# Side-chain swaps in an antibody Fv against TsaE

The target was the tRNA threonylcarbamoyladenosine biosynthesis protein TsaE from a Chloroflexota bacterium.

Target sequence, whose residues carry no prefix: MRLGALLKPGMVIGLIGDLGAGKTTFVQGIAAGWGALDPVTSPTFILLNVYRRPDGQNLYHLDAYRLQSPNEAWDLDLPTAWDSGPLVVEWADRIADVLPPDRLDIHLTWLDDWKRHLLFEARGPESLRLLRRFHKSTVGT

Starting Fv, with heavy (H:) and light (L:) chains each numbered sequentially: VH: QVQLQQSGDDLVKPGASVKLSCKASGYTFTNYFIDWIKQRPGQGLEWIGRISPDAGVTYYNEIFKGKATLTVDISSSTAYIQLSSLSSEDSAVYFCARTDIILSFADYWGQGTSVTVSS VL: DIQMTQSPASLSASVGETVTITCRTSGDAGVNLAWYQQKQGKSPQLLVYNVEYLADGVPSRFSGSGSVTQYTLKISSLQPEDFGNYYCQHDSPFTNTFGGGTKVEIK

Predicted complex (target, then binder):
Amino acid sequence: MRLGALLKPGMVIGLIGDLGAGKTTFVQGIAAGWGALDPVTSPTFILLNVYRRPDGQNLYHLDAYRLQSPNEAWDLDLPTAWDSGPLVVEWADRIADVLPPDRLDIHLTWLDDWKRHLLFEARGPESLRLLRRFHKSTVGT
Amino acid sequence: QVQLQQSGDDLVKPGASVKLSCKASGYTFTNYFIDWIKQRPGQGLEWIGRISPDAGVTYYNEIFKGKATLTVDISSSTAYIQLSSLSSEDSAVYFCARTDIILSFADYWGQGTSVTVSS
Amino acid sequence: DIQMTQSPASLSASVGETVTITCRTSGDAGVNLAWYQQKQGKSPQLLVYNVEYLADGVPSRFSGSGSVTQYTLKISSLQPEDFGNYYCQHDSPFTNTFGGGTKVEIK
Repeated sequence: MRLGALLKPGMVIGLIGDLGAGKTTFVQGIAAGWGALDPVTSPTFILLNVYRRPDGQNLYHLDAYRLQSPNEAWDLDLPTAWDSGPLVVEWADRIADVLPPDRLDIHLTWLDDWKRHLLFEARGPESLRLLRRFHKSTVGT
Repeated sequence: QVQLQQSGDDLVKPGASVKLSCKASGYTFTNYFIDWIKQRPGQGLEWIGRISPDAGVTYYNEIFKGKATLTVDISSSTAYIQLSSLSSEDSAVYFCARTDIILSFADYWGQGTSVTVSS
Repeated sequence: DIQMTQSPASLSASVGETVTITCRTSGDAGVNLAWYQQKQGKSPQLLVYNVEYLADGVPSRFSGSGSVTQYTLKISSLQPEDFGNYYCQHDSPFTNTFGGGTKVEIK
């Protein structure tokens, strides 16, 4: 939830992990913290979901698991999406070449029904600033 | 005050095993990684591996797989490294360090434990 | 895994001089680079993290910079307490690699 509150247009979050690692549940927490009005669902037939906020801003959500190739990702015009609102990508490693090099990748491992292991990888200066803001909010200093 | 207190120095025989401890205090043990670092006499730092106390998940430098085993005891806020099949190459100072789980830097280090392998 | 090459391996300098230590990486280390100081017989201490950020209590005469495959630690106006060994580190969430170290000695 705290991470979602920090998201702004131009920011891309990649979620990486095995099937069932809780990526969609993590998106639900991000969207709630960002202030989404719409319920989060796993994209099944529409590859790019849009969740709205009362001020008219959008959060974009892509599940790259269903893509057949990176070329299908190019057809989605993702730069137009992330320029207008934050983008969260499940299975981001499958389409890394079409994502901005400066992004925040979060690696999730499912430990049991109650626990997940998270690794955070800022891939550039802007994602590092996001991650540093998130870090301050969790340490409580 | 954050503190990592390591166990006392050991003199051990070739072929034996040793288990070193690192007791954490002054912070929430499960909120940080514990890294282990080796330094042979007169040489540089060598990363052995990392453990997440909360998850029990471990990451190893490839050259230490089979040599080092990292564990934790959450109830005592203590991390352990076990070194097996000791040889003279294992004679070194072993440090534990607290590593930020978000930004991945090691901000607090133990005092180090010297292991000497000799006959 | 990213290999780390530090240069120089050692240097001699007088109090008040400015020195520069370089860390070259075999691949893009991005923002995941740290610097540590280790005095003889002591534990390492964090100086700089994420390329350019000073750890708490580190004097402003230390500065870090660099990107991609070349990173530098600069020590302006050396003080007696600055002599010792310096190590760069690639601090990836999955793996970590230290440079070979640089010994800074009194001339």

All structures and effects were computed, by comparing predicted interfaces, and none was measured.

## H:L103V and L:V31F

Judged against the running best, still the starting design, H:L103V with L:V31F conferred greatly diminished predicted binding. H:L103, in CDR-H3, had rested against the target's helical residues L131, R132 and H135. L:V31, in CDR-L1, had fitted against A122, G124, P125 and L128, where a strand turns into a helix.

The mutant could not be placed reliably, so its contacts were unknown. Valine may have been too short to reach the helix, or phenylalanine too bulky for the turn.

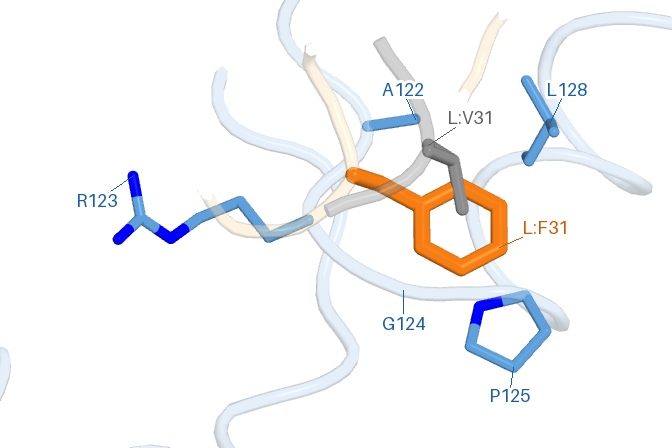
L:V31F beside target A122, G124, P125 and L128, with the old side chain gray, the new one orange and the target's residues blue. These views use one predicted model apiece and draw its polar contacts as dashes; a bond that most other predictions lack is treated as absent in the text.

## H:D54N, H:D100S, L:N50Q and L:Y53T

Predicted binding under H:D54N, H:D100S, L:N50Q and L:Y53T was severely impaired. H:D54, in CDR-H2, had made a salt bridge and a backbone hydrogen bond with target K115, and H:D100, in CDR-H3, had hydrogen-bonded to H135. In CDR-L2, L:N50 had lain against L128 and L:Y53 against R132.

No dependable arrangement of the complex emerged. The swaps removed negative charges and an aromatic ring from widely separated contacts, and their individual costs could not be told apart.

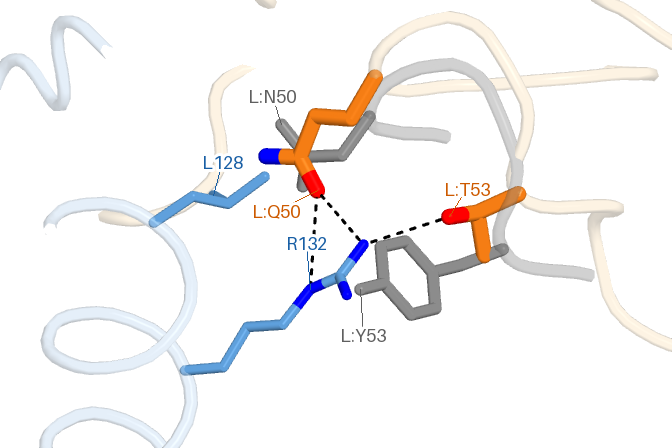
L:N50Q and L:Y53T with target L128 and R132.

## L:Y53E and L:F94Y

In terms of predicted binding, L:Y53E with L:F94Y made the binder inferior to the running best. L:Y53 had leaned on target R132, while L:F94, in CDR-L3, had covered H107 and L119 on the target's strands.

Glutamate could in principle pair with arginine, and tyrosine adds only a hydroxyl to phenylalanine. Yet the first gives up a broad ring, and the second may bring a polar group into a nonpolar contact. The modelled placement was too uncertain to show whether either mattered.

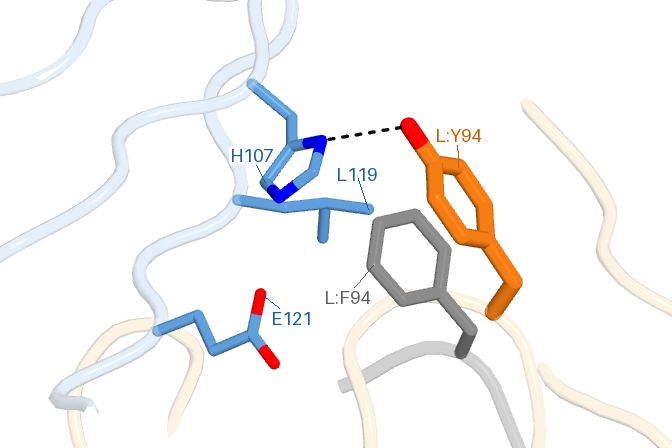
L:F94Y with target H107, L119 and E121.

## H:I101T and L:N32Y

Judged against the running best, H:I101T with L:N32Y conferred improved predicted binding. Position H:101, in CDR-H3, only grazed target F120 with either side chain. L:N32, in CDR-L1, had scarcely reached A122, but the tyrosine lay against E121 and A122 and hydrogen-bonded to the backbone of F120 and A122.

An exposed strand backbone offers polar groups that a long side chain with a hydroxyl can satisfy. The tyrosine was therefore the likelier source of the gain, although it was not tested alone. Both swaps entered the running best.

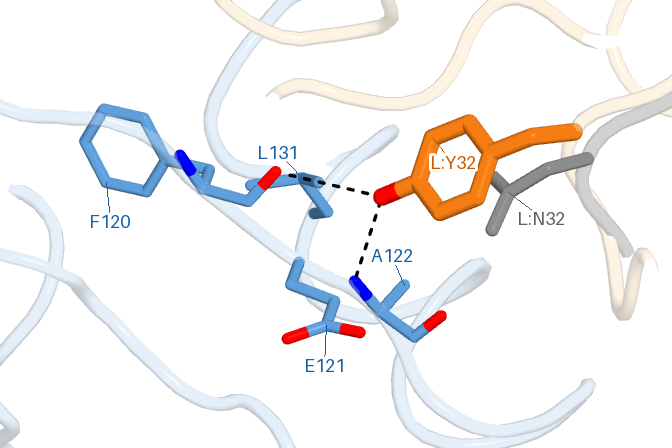
L:N32Y with target F120, E121, A122 and L131.

## H:D100S and H:I102Y

Under H:D100S and H:I102Y, binding was predicted to be impaired. The shorter serine lost the aspartate's hydrogen bond to target H135 and kept only a faint touch. H:I102, in CDR-H3, had nestled among F120, L131, F134 and H135, and tyrosine met the same residues.

The larger ring thus found no new partner, while its neighbour surrendered a polar contact. That loss offered a plausible explanation, though tyrosine may also have fitted the largely hydrophobic site less well.

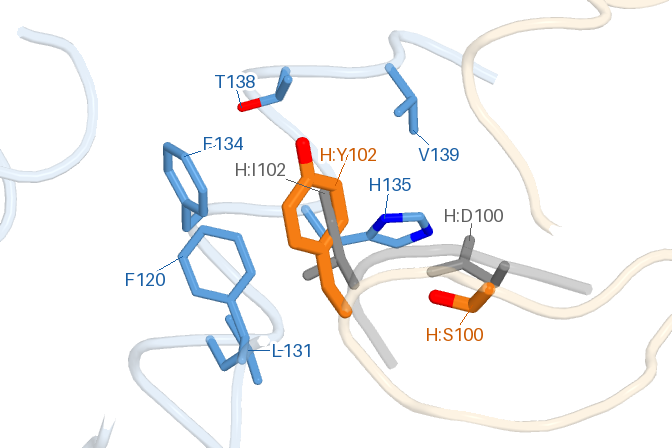
H:I102Y and H:D100S with target F120, L131, F134 and H135.

## L:Y53E and L:F94I

As a binder, the mutant carrying L:Y53E and L:F94I was predicted to be inferior to the running best. This time the glutamate was seen to form a salt bridge with target R132, but isoleucine failed to maintain the phenylalanine's contacts with H107 and L119.

Elsewhere, the framework residue L:Y49 lost its hydrogen bond to R132, and H:D54 lost its backbone hydrogen bond to K115. The new charge pair apparently could not repay these losses.

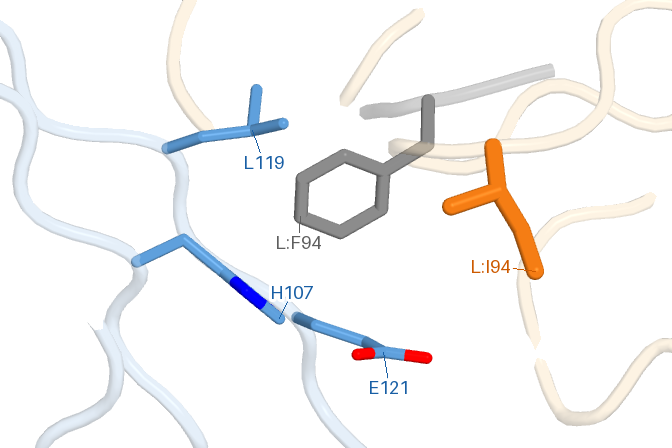
L:F94I with target H107, L119 and E121.

## H:I102V, H:L103R, L:Y49F and L:F94L

Judged against the running best, H:I102V, H:L103R, L:Y49F and L:F94L conferred sharply diminished predicted binding. The prediction did not settle on a trustworthy complex, leaving only the old contacts as a guide.

Valine shortened the side chain lodged beside target L131 and F134, and arginine introduced a positive charge next to R132. L:Y49F deleted the hydroxyl that had bonded to R132, while L:F94L removed the ring covering H107 and L119. Any of these could have contributed.

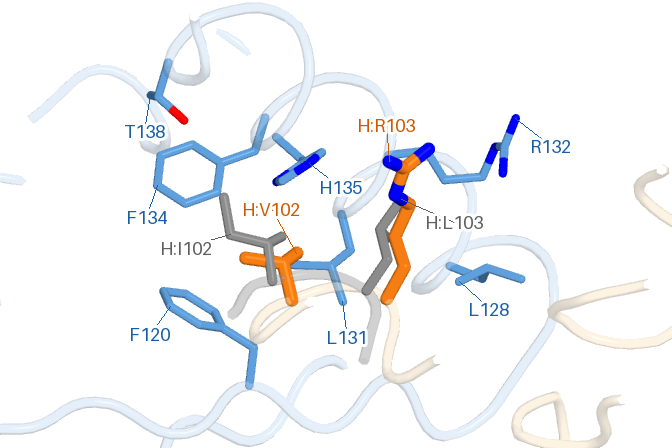
H:I102V and H:L103R with target F120, L131, R132, F134 and H135.

## H:I102F and L:V31Y

Modelled binding under H:I102F and L:V31Y was impaired. Phenylalanine retained the isoleucine's partners, target F120, L131, F134 and H135. Tyrosine at L:31 kept G124 and L128 but exchanged A122 for P125, and in CDR-H2, H:A55 slipped away from H117.

Both rings were accommodated without broadening the interface. Their bulk may have nudged the Fv out of position, although such modest contact changes did not clearly explain the decline.

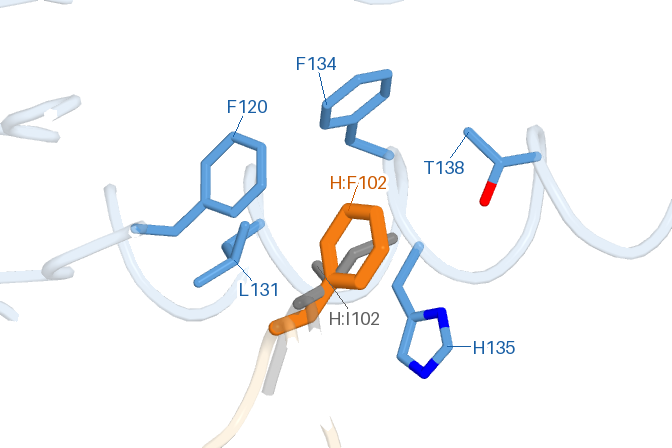
H:I102F with target F120, L131, F134 and H135.

## H:I102P and L:Y53D

For target binding, H:I102P with L:Y53D was expected to leave the binder inferior to the running best. Proline still touched target L131 and H135 but no longer reached F120 or F134. Aspartate replaced the tyrosine's packing against R132 with a salt bridge.

As with glutamate at L:53, the hydrogen bond from L:Y49 to R132 disappeared. This recurrence suggested that an acid there competed for the arginine, trading away an existing interaction.

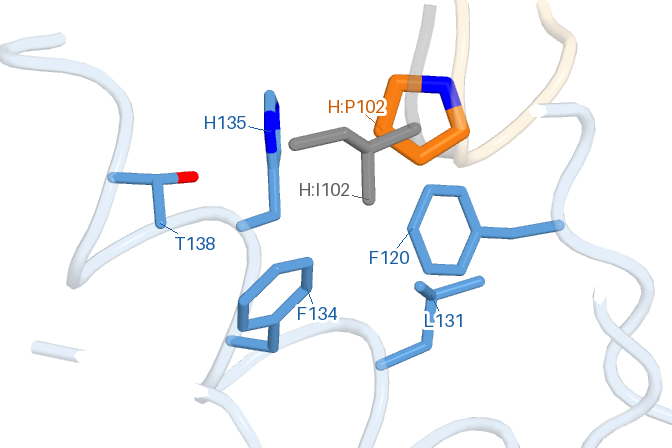
H:I102P with target F120, L131, F134 and H135.

## H:Y59R and L:N96G

Judged against the running best, H:Y59R with L:N96G conferred improved binding in the prediction. H:Y59, in CDR-H2, had hydrogen-bonded to target H117 and lain against H117 and L119, whereas arginine merely brushed L119. Position L:96, in CDR-L3, had no lasting target contact before or after.

L:F94 gained contact with E121, but H:F33 parted from H117, H:I102 from F120, and L:V31 from A122. These contacts did not explain the improvement, though glycine might have let its loop settle differently. Both swaps were carried forward.

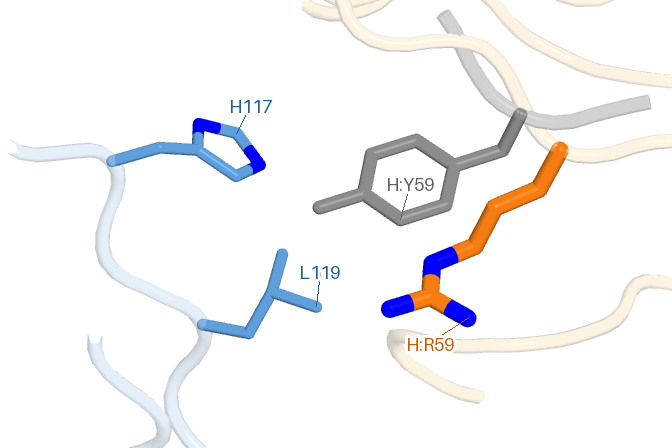
H:Y59R with target H117 and L119.

## H:A55H, H:S104I, L:A29I and L:D91N

Predicted binding under H:A55H, H:S104I, L:A29I and L:D91N was improved. Histidine preserved the alanine's contacts with target L111 and H117, and added hydrogen bonds to H117 and the backbone of R116. The other swaps, in CDR-H3, CDR-L1 and CDR-L3 respectively, involved no persistent target contact. Elsewhere, H:D100 gained packing against H135, while L:Y32 lost its packing against A122.

An imidazole can both lie against a surface and hydrogen-bond to it, which seemed to suit these strands. Indirect help from the other swaps could not be excluded, and all four joined the running best.

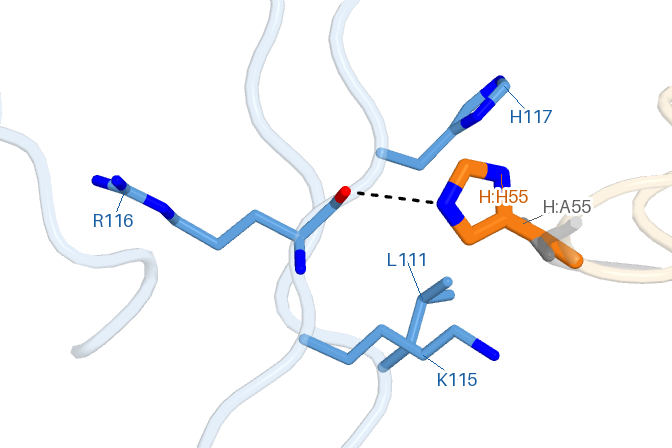
H:A55H with target L111, K115, R116 and H117.

## H:V57A, H:D100N, L:V31L and L:F94V

In terms of computed binding, H:V57A, H:D100N, L:V31L and L:F94V made the binder far inferior to the running best. Its position on the target could not be established.

The swaps trimmed the CDR-H2 valine touching target H117, neutralized the aspartate bonded to H135, lengthened the side chain against G124 and L128, and removed the ring over H107 and L119. Several chemically modest changes may have added up to a poor fit.

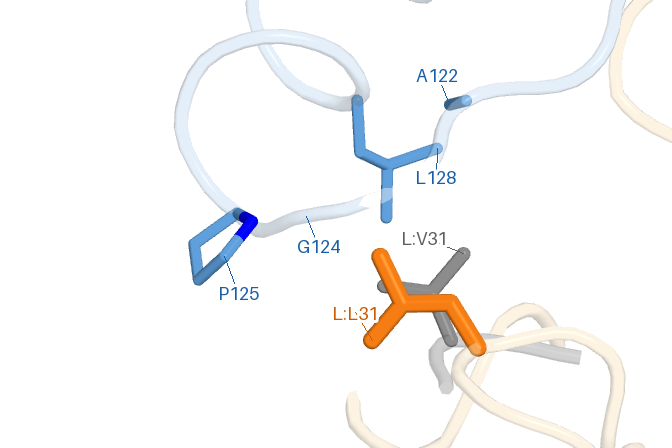
L:V31L with target A122, G124, P125 and L128.

## H:I34M and H:D54E

Judged against the running best, H:I34M with H:D54E conferred essentially no change in predicted binding. Neither residue at H:34, in CDR-H1, engaged the target. H:D54 had by now only a marginal contact with target K115, and glutamate did no more.

The longer acid did not restore the original salt bridge, consistent with this position having become peripheral. Neither swap was kept.

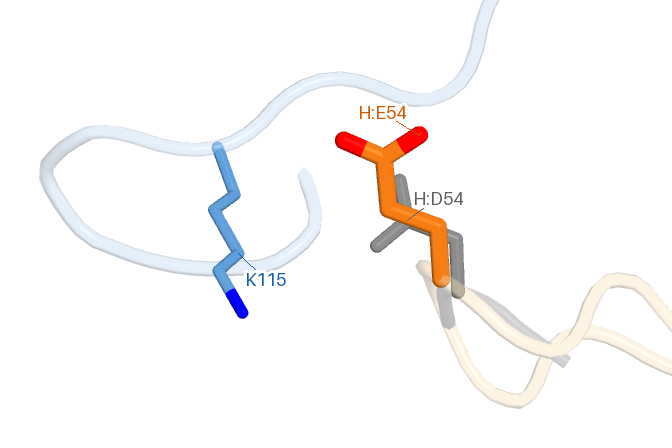
H:D54E with target K115.

## L:V31T and L:N50K

Binding under L:V31T and L:N50K was predicted to be greatly impaired. L:V31 had sat against target G124 and L128, and L:N50 also against L128, but no credible placement was found for the mutant.

Threonine resembles valine in shape but replaces a methyl with a hydroxyl, and lysine brings length and positive charge near R132. Either might have been unwelcome around the nonpolar L128.

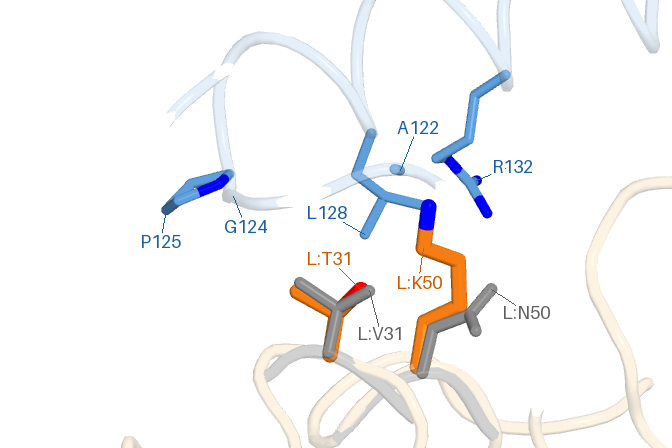
L:V31T and L:N50K, laid onto the earlier design's pose, with target G124, P125, L128 and R132.

## The final design

The best design overall carried H:A55H, H:Y59R, H:I101T, H:S104I, L:A29I, L:N32Y, L:D91N and L:N96G. It was predicted to bind far better than the start, with moderate confidence in its modelled interface.

Final sequence: VH: QVQLQQSGDDLVKPGASVKLSCKASGYTFTNYFIDWIKQRPGQGLEWIGRISPDHGVTRYNEIFKGKATLTVDISSSTAYIQLSSLSSEDSAVYFCARTDTILIFADYWGQGTSVTVSS VL: DIQMTQSPASLSASVGETVTITCRTSGDIGVYLAWYQQKQGKSPQLLVYNVEYLADGVPSRFSGSGSVTQYTLKISSLQPEDFGNYYCQHNSPFTGTFGGGTKVEIK

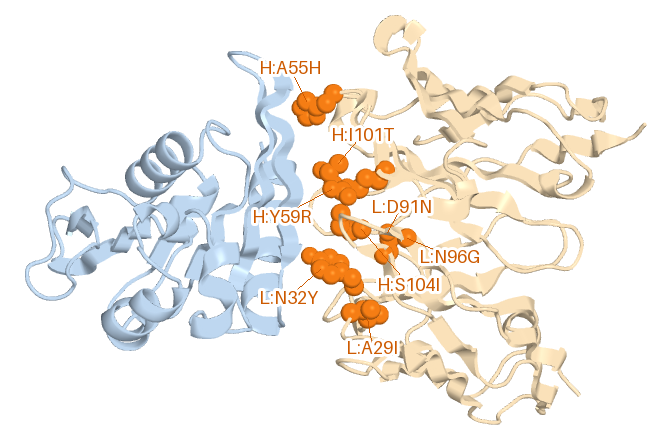
The final complex, with the target pale blue, the binder pale orange and the side chains that differ from the start as orange spheres.

## What TsaE wants from a binder

On the target's strands, the predictions favored rings that could also hydrogen-bond to backbone: histidine at H:55 for R116 and H117, and tyrosine at L:32 for A122. H:V57 supplied further packing against H117, while L:P93 and L:F94 covered L119, the phenylalanine also reaching H107.

On the helical surface, they favored medium-sized aliphatic side chains at H:102 and H:103 against L131 and its neighbours, with aspartate at H:100 bonded to H135. Target R132 was best served by tyrosines at L:49 and L:53, and L128 by the compact L:V31 and L:N50.

The predictions argued against rings or smaller residues at H:102, extra bulk or polarity at L:31, replacing H:D100 or L:F94, and acids at L:53 despite their salt bridges. Because every swap was tested in company, these preferences remained inferences from combinations.